Biochemist: Which surface of the target, a DUF6894 domain-containing protein from Alphaproteobacteria, does this nanobody cover?

Target sequence: MPKYFIDVAEGTHFIEDEVGTILPDRESGRQVALQSLSDMIKEDLPTGENQTFIATVRDEQGEESYCAKITLSARSSTPLA

Starting nanobody: QVQLQESGGGLVQPGGSLRLSCAASGRIPDSNLMSWFRQAPGKEREFVATAGWDGSIVFYADSVQGRFTVSRDNAKNTVYLQMNSLKPEDTAVYYCAIKQFNIYEPPEEYWGQGTQVTVSS

Predicted starting complex, target first:
């Protein structure tokens, strides 16, 4: 049964998945990465106005099979000081 | 720290049914996968089923597709495995696992101690 590793990044912060997750196929790895990225962002609300979140799926050989990116671009109507 | 407790194993005749439960305790982020694995004597541990956080993602091993159903009760941090049409080859120790995802900490995986399922005449 194949194992997939889901790395996550937020800005310059990177977390490598050294544990992995056993899933039946590549399509399952893709779905898990997308859902987990969405769930993590929802749980850990972004703190900046311009943020990038990346989830990357690697196989046991280290080959990337999927990469998802969510970008927040926001601005405030800020009065000048 | 997360602790997992499996229950519901036992002895059943071929064609019968069992329902396994796995309750997770401790601090559990919403972003997690709860999975069932099994290990028969002399064999490697194999994947059985996985349920994602909100229940929209479920996966099954081919050998159990159509016979087993995984589900979750997130209010209780509990995953279930309904096993129908059981066969002697389903005999194994069944393990529950939880894998957590967090954009601030390395992912962690926790395992239960297992519950025995025996299918025999």

Structural biologist: It covers a helix running roughly from target Ser28 to Glu43, with neighboring strands and loops, where hydrophobic side chains lie among acidic ones. All three CDR loops and some framework residues take part. Numbering is sequential along each chain, not by an antibody scheme. The structures and binding outcomes are computational estimates, and none has been measured.

Biochemist: Each variant is compared with the best design so far, the parent sequence. What happens with aspartate 30 to arginine and serine 31 to tryptophan in CDR1, plus glutamate 105 to isoleucine in CDR3?

Structural biologist: The variant ranks about the same, so the parent stays. Arg30 turns a like-charge encounter with target Glu43 into a salt bridge, while Trp31 lies against target Asp39 and Glu43 but loses the serine's backbone hydrogen bond. Position 105 only grazes the target. Gains and losses may cancel.

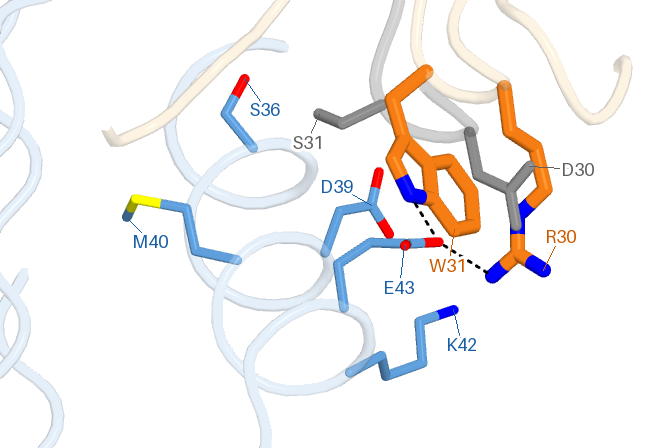
Aspartate 30 to arginine and serine 31 to tryptophan near target Asp39 and Glu43, with old side chains gray, new ones orange and target residues blue. The close-ups each come from a single predicted structure, whose polar contacts are dashed; the discussion ignores those that don't recur across predictions.

Biochemist: What about leucine 33 to tryptophan in CDR1, with lysine 99 to methionine, isoleucine 103 to glutamate and proline 106 to methionine in CDR3?

Structural biologist: It ranks worse, and no reliable binding pose emerges. In the parent, Leu33 touches target Val32, and Ile103 touches target Val8, Met40 and Asp44. Glutamate seems ill suited to that greasy, acidic spot, but no single replacement can be blamed.

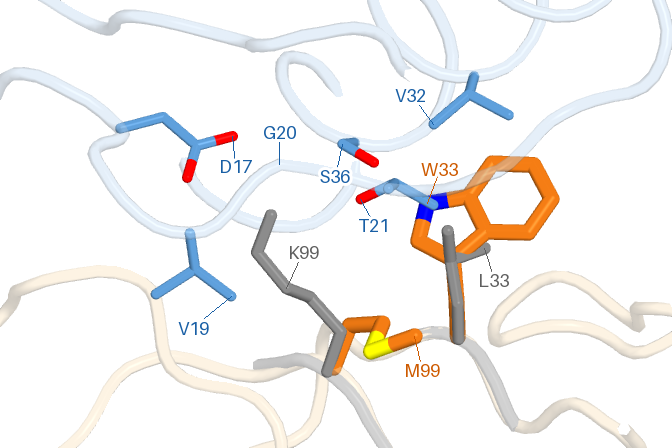
Leucine 33 to tryptophan and lysine 99 to methionine, overlaid on the parent's pose near target Asp17, Val19 and Val32.

Biochemist: And isoleucine 103 to phenylalanine alone?

Structural biologist: This variant is predicted to bind more tightly and becomes the parent. The ring keeps target Val8 and Met40 and also reaches Ala9, Glu10, Leu37, Ile41 and Phe53, with a backbone hydrogen bond to target His13. It apparently fills a hydrophobic pocket between helix and strands that isoleucine only partly occupies.

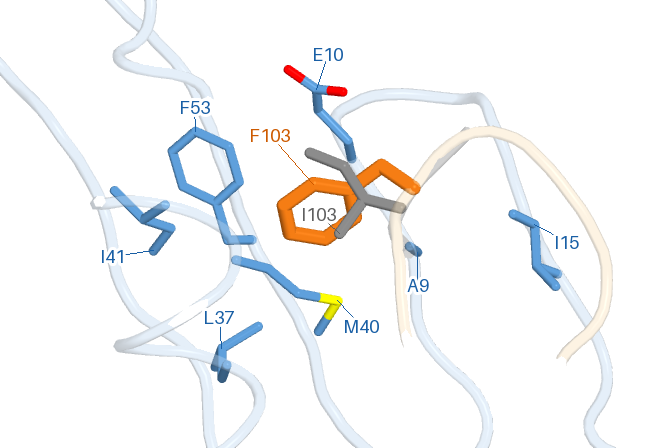
Isoleucine 103 to phenylalanine among target Leu37, Met40, Ile41 and Phe53.

Biochemist: How do proline 29 to leucine, serine 31 to alanine and lysine 99 to isoleucine fare together?

Structural biologist: They rank far better, and all are carried forward. Lys99's salt bridge to target Asp17 and hydrogen bonds to Gly20 and Thr21 give way to Ile99 resting on target Val19. Ala31 sits against target Ser36, where serine makes a hydrogen bond, and Leu29 only brushes the target. Polar bonds must repay the cost of shedding water, so nonpolar contact may serve better here, though the credit cannot be divided.

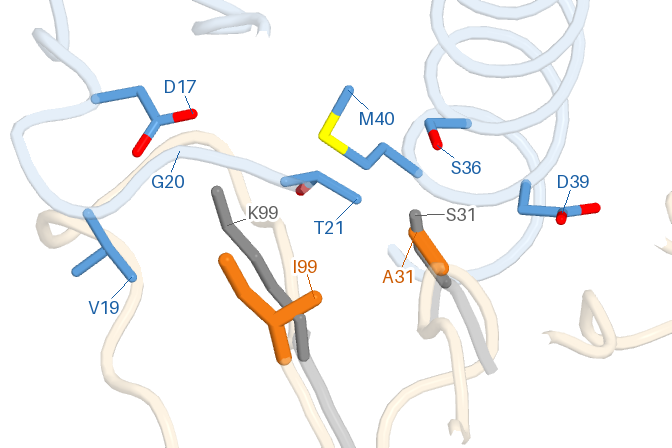
Lysine 99 to isoleucine and serine 31 to alanine near target Asp17, Val19 and Ser36.

Biochemist: What does isoleucine 99 to serine do?

Structural biologist: It is expected to give a much weaker binder. The small, polar serine loses target Val19 and hardly reaches Thr21, and the binder's Pro106 and Glu109 lose contacts too. Ile99 may therefore also help seat CDR3.

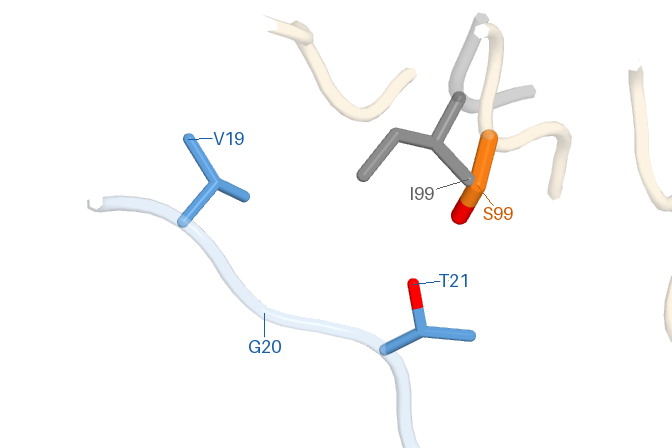
Isoleucine 99 to serine beside target Val19, Gly20 and Thr21.

Biochemist: Consider phenylalanine 103 to leucine, glutamate 105 to lysine and proline 107 to asparagine.

Structural biologist: That variant ranks lower. Leu103 retains only target Met40, Ile41 and Phe53. Asn107 hydrogen bonds to target Asp17, which the proline simply touches, and Lys105 stays peripheral. An underfilled pocket is a plausible cause, though it is not isolated.

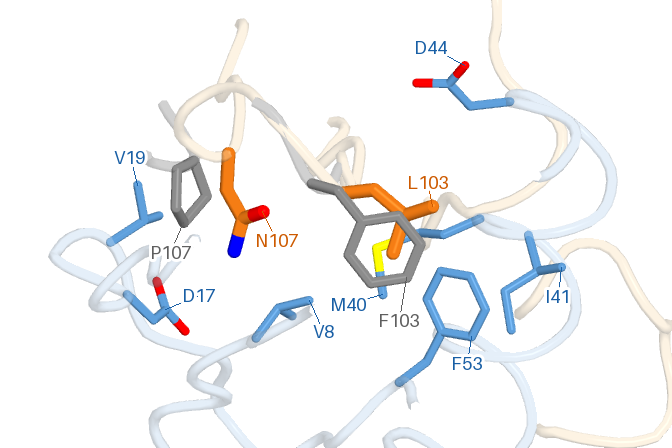
Phenylalanine 103 to leucine and proline 107 to asparagine near target Asp17, Met40 and Phe53.

Biochemist: And aspartate 54 to tyrosine, in CDR2?

Structural biologist: The ranking is essentially unchanged. Tyrosine lies against target Gln35 and Asp39, whereas aspartate only skims Gln35. Extra contact with these polar helix residues seems to earn little, and the parent stays.

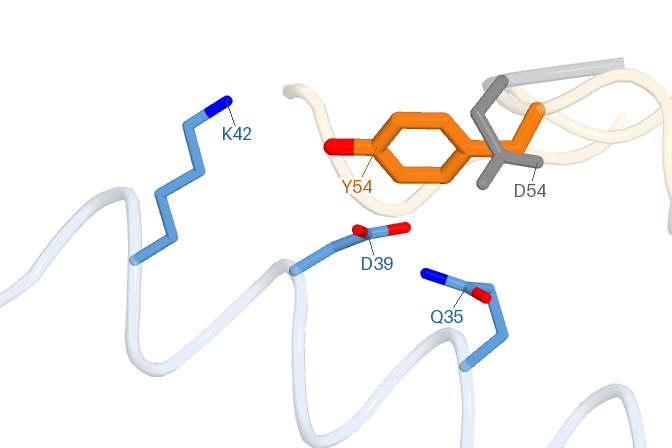
Aspartate 54 to tyrosine beside target Gln35, Asp39 and Lys42.

Biochemist: What of isoleucine 99 to alanine, asparagine 102 to serine and tyrosine 104 to glutamate, all in CDR3?

Structural biologist: The predicted binding is weaker. Ala99 falls short of target Val19, and Glu104 swaps a hydrogen bond to target Asp44 for a like charge beside it. Either could hurt. Position 102 stays in marginal contact.

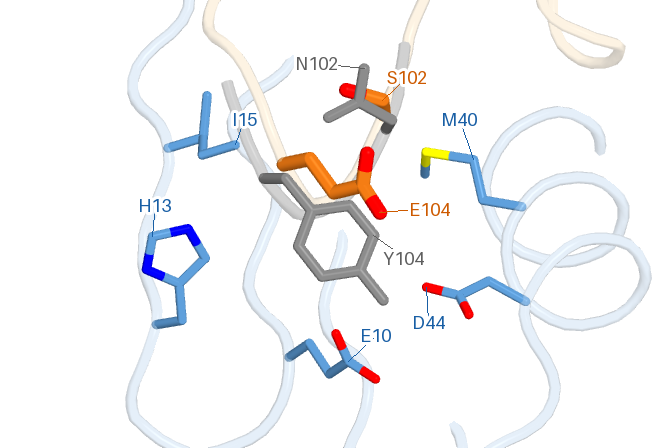
Tyrosine 104 to glutamate and asparagine 102 to serine near target Ile15, Met40 and Asp44.

Biochemist: How does aspartate 30 to arginine do by itself?

Structural biologist: It ranks better and joins the parent sequence. Arg30 keeps the backbone hydrogen bond to target Glu43 and adds contact with Asp39 and Lys42. No salt bridge appears here, so relief from repulsion with Glu43 may be part of the gain. The earlier variant with this arginine has different companions and a different parent.

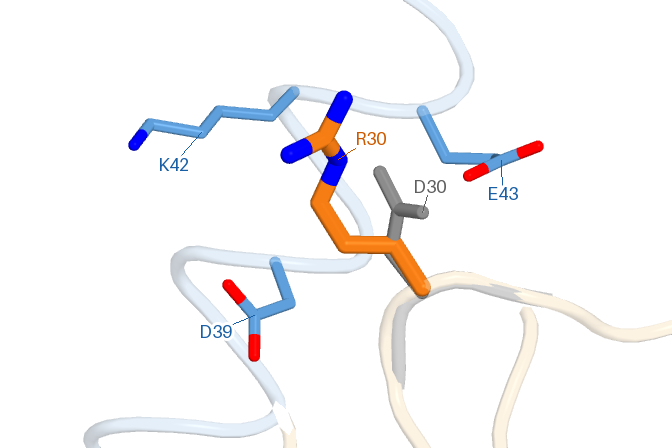
Aspartate 30 to arginine beside target Asp39, Lys42 and Glu43.

Biochemist: And valine 58 to threonine, in CDR2?

Structural biologist: It ranks level with the parent and is not kept. The side chains are similar in shape, and neither touches the target consistently.

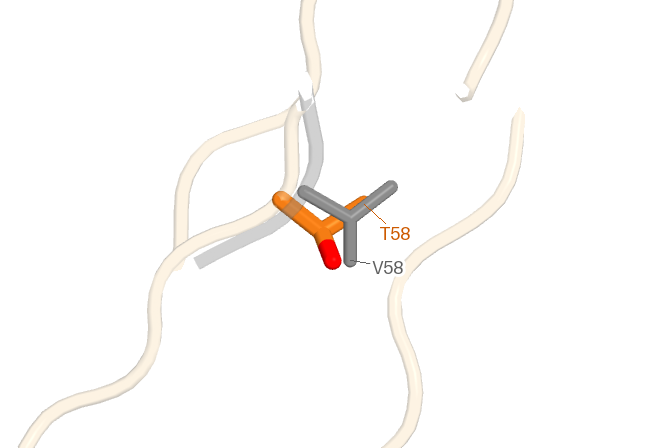
Valine 58 to threonine, with no target residue near enough to draw.

Biochemist: What about tyrosine 104 to arginine?

Structural biologist: There is no clear change in rank. In this parent the tyrosine only skirts target His13, Ile15 and Asp44. Arginine forms a salt bridge with target Glu10, but such a pair may gain little if water surrounds it. Tyrosine stays.

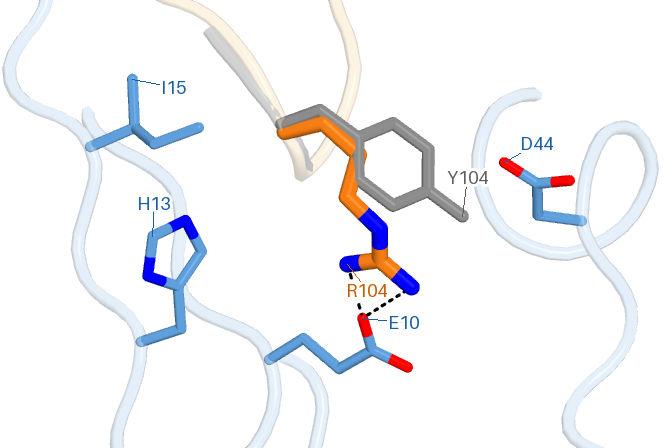
Tyrosine 104 to arginine near target Glu10, His13 and Asp44.

Biochemist: Take phenylalanine 59 to glutamine in CDR2, with phenylalanine 101 to glutamine and proline 107 to histidine in CDR3.

Structural biologist: This ranks far worse, and the prediction cannot place the binder with confidence. In the parent, Phe59 covers target Leu23, Pro24, Ser28 and Val32, Phe101 meets target Ile6 and Met40, and Pro107 touches target Asp17. Making both rings polar probably removes much hydrophobic support, although individual effects are unknown.

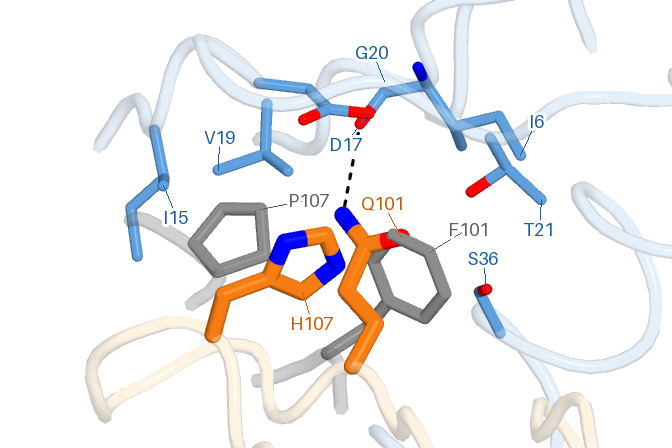
Phenylalanine 101 to glutamine and proline 107 to histidine near target Ile6, Ile15 and Asp17.

Biochemist: And tyrosine 104 to serine?

Structural biologist: Predicted binding is about the same, so the parent stands. Serine, like tyrosine, only grazes target His13 and Ile15, suggesting that the ring contributes little.

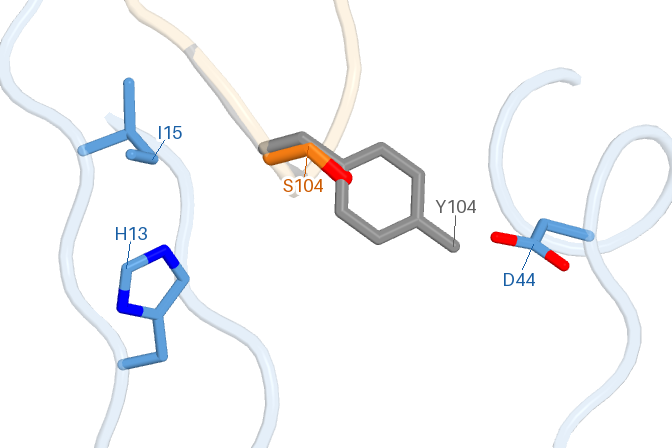
Tyrosine 104 to serine near target His13, Ile15 and Asp44.

Biochemist: What comes of arginine 30 to asparagine, asparagine 102 to threonine, phenylalanine 103 to leucine and glutamate 109 to glutamine?

Structural biologist: A weaker binder is expected. Leu103 holds only target Met40 and Phe53, and Asn30 loses target Lys42 while adding a hydrogen bond to Glu43. Contacts at 102 and 109 are unchanged. The pocket is again a suspect, but the loss of Arg30 could contribute.

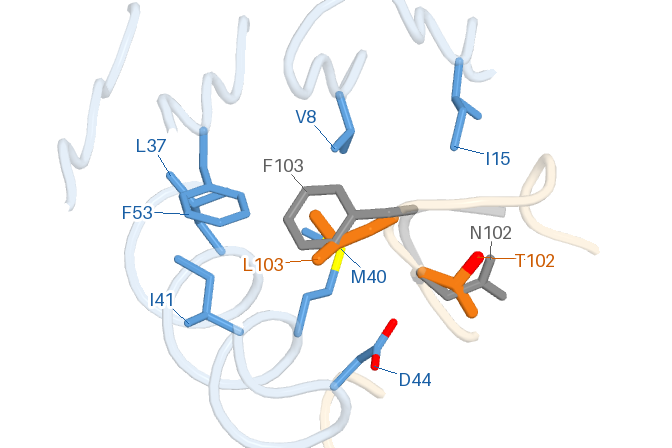
Phenylalanine 103 to leucine and asparagine 102 to threonine near target Val8, Met40 and Phe53.

Biochemist: How about isoleucine 99 to arginine?

Structural biologist: It ranks far lower. Arginine still touches target Val19 and recreates the original lysine's bonds to Asp17, Gly20 and Thr21, while the binder's Pro106 loses target Ile15. Burying a charge here may cost more than those bonds return. Alongside the serine result, this suggests a preference for a branched hydrophobic side chain.

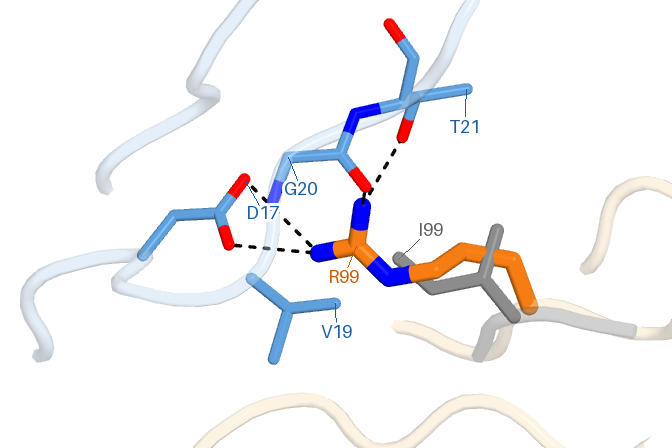
Isoleucine 99 to arginine among target Asp17, Val19, Gly20 and Thr21.

Biochemist: And serine 56 to glycine, in CDR2?

Structural biologist: The variant ranks much like the parent, which stays. A glancing contact with target Gln35 becomes one with Gln31, so little seems at stake.

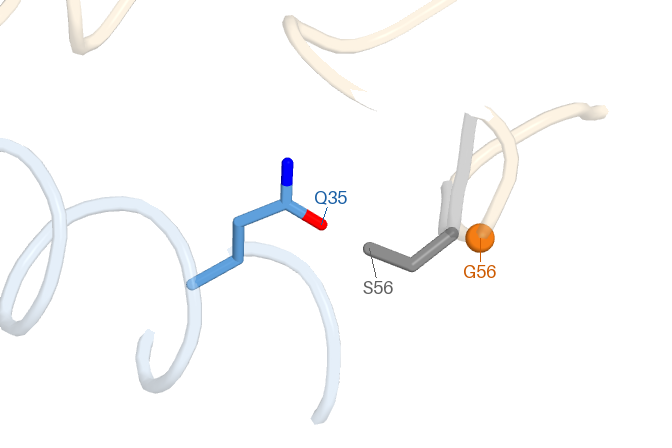
Serine 56 to glycine near target Gln35.

Biochemist: What happens with phenylalanine 101 to leucine, phenylalanine 103 to tryptophan and proline 106 to glycine?

Structural biologist: They are predicted to bind much more weakly. Leu101 loses target Ile6, Gly106 largely releases target Ile15, and the binder's Ile99 shifts off target Val19. Trp103 keeps most pocket contacts, losing target Ile41 but hydrogen bonding to the Met40 backbone. A larger ring or a floppier loop could unsettle CDR3, and the two cannot be separated.

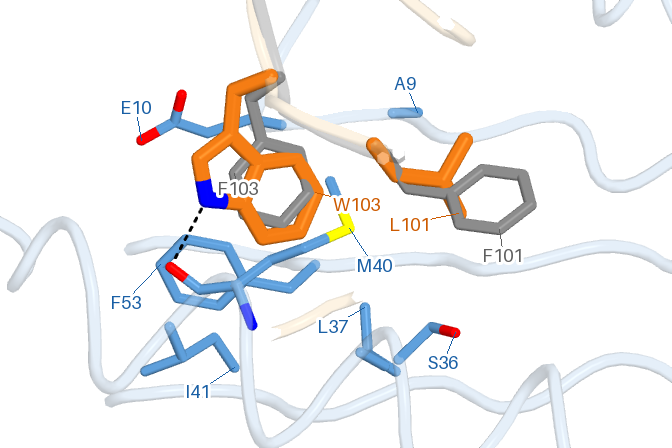
Phenylalanine 103 to tryptophan and phenylalanine 101 to leucine near target Leu37, Met40, Ile41 and Phe53.

Biochemist: And asparagine 32 to serine in CDR1, serine 56 to asparagine, asparagine 102 to serine and tyrosine 104 to arginine?

Structural biologist: This combination ranks higher and becomes the parent. Arg104 now forms a salt bridge with target Asp44, and the binder's Arg27 and Leu29 gain a salt bridge and a contact, respectively, with target Glu43. The other three replaced positions touch little or nothing. Charge matching may help, but Arg104 alone leaves the rank unchanged, so the credit belongs to the set.

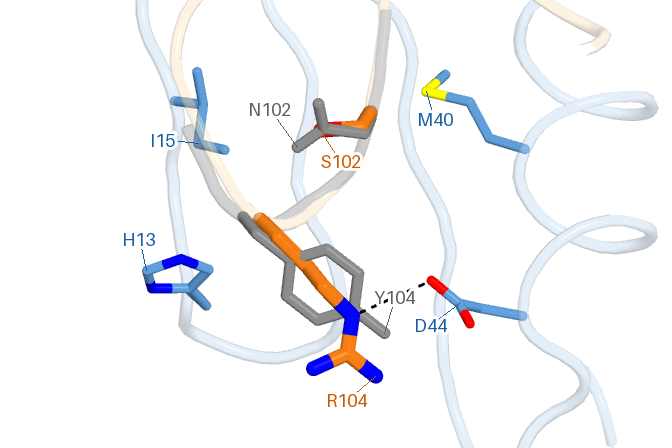
Tyrosine 104 to arginine and asparagine 102 to serine near target His13, Met40 and Asp44.

Biochemist: What about serine 102 to leucine?

Structural biologist: It ranks far worse. Both residues only brush target Val8 and Met40, so their own contacts don't explain the drop. The neighboring Phe103 does lose its backbone hydrogen bond to target His13, hinting that leucine distorts the loop.

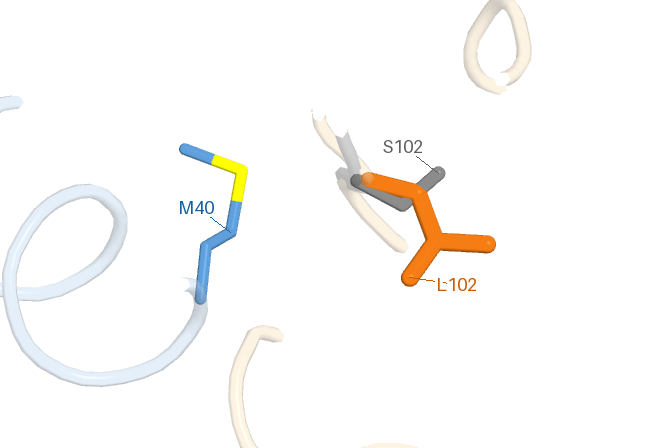
Serine 102 to leucine beside target Met40.

Biochemist: Which design is best overall?

Structural biologist: The one with Leu29, Arg30, Ala31, Ser32, Asn56, Ile99, Ser102, Phe103 and Arg104. It ranks far better than the starting nanobody, with a confidently predicted interface.

Final sequence: QVQLQESGGGLVQPGGSLRLSCAASGRILRASLMSWFRQAPGKEREFVATAGWDGNIVFYADSVQGRFTVSRDNAKNTVYLQMNSLKPEDTAVYYCAIIQFSFREPPEEYWGQGTQVTVSS

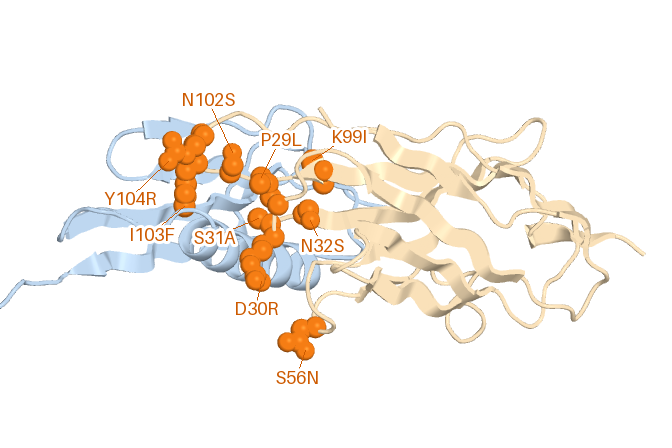
The final complex, with the target pale blue, the binder pale orange and side chains that differ from the start as orange spheres.

Biochemist: So what does this target want from a binder?

Structural biologist: The predictions favor hydrophobic side chains that fit: phenylalanine at binder position 103, in the pocket around target Val8, Leu37, Met40, Ile41 and Phe53, and isoleucine at 99, against target Val19. The binder's Phe59, Phe101, Pro106 and Pro107 look worth keeping, though they are only replaced in combinations. Its Leu33 and Ile57 meet the helix, and framework Phe37 and Phe47 cover target Ile22.

Near the acidic end of the helix, the predictions favor arginine over aspartate at binder position 30 and accept serine, tyrosine or arginine at 104. They argue against serine or arginine at 99 and leucine at 102 and, less directly, against leucine at 103 or an acidic side chain facing target Asp44. An added salt bridge alone does not ensure tighter predicted binding.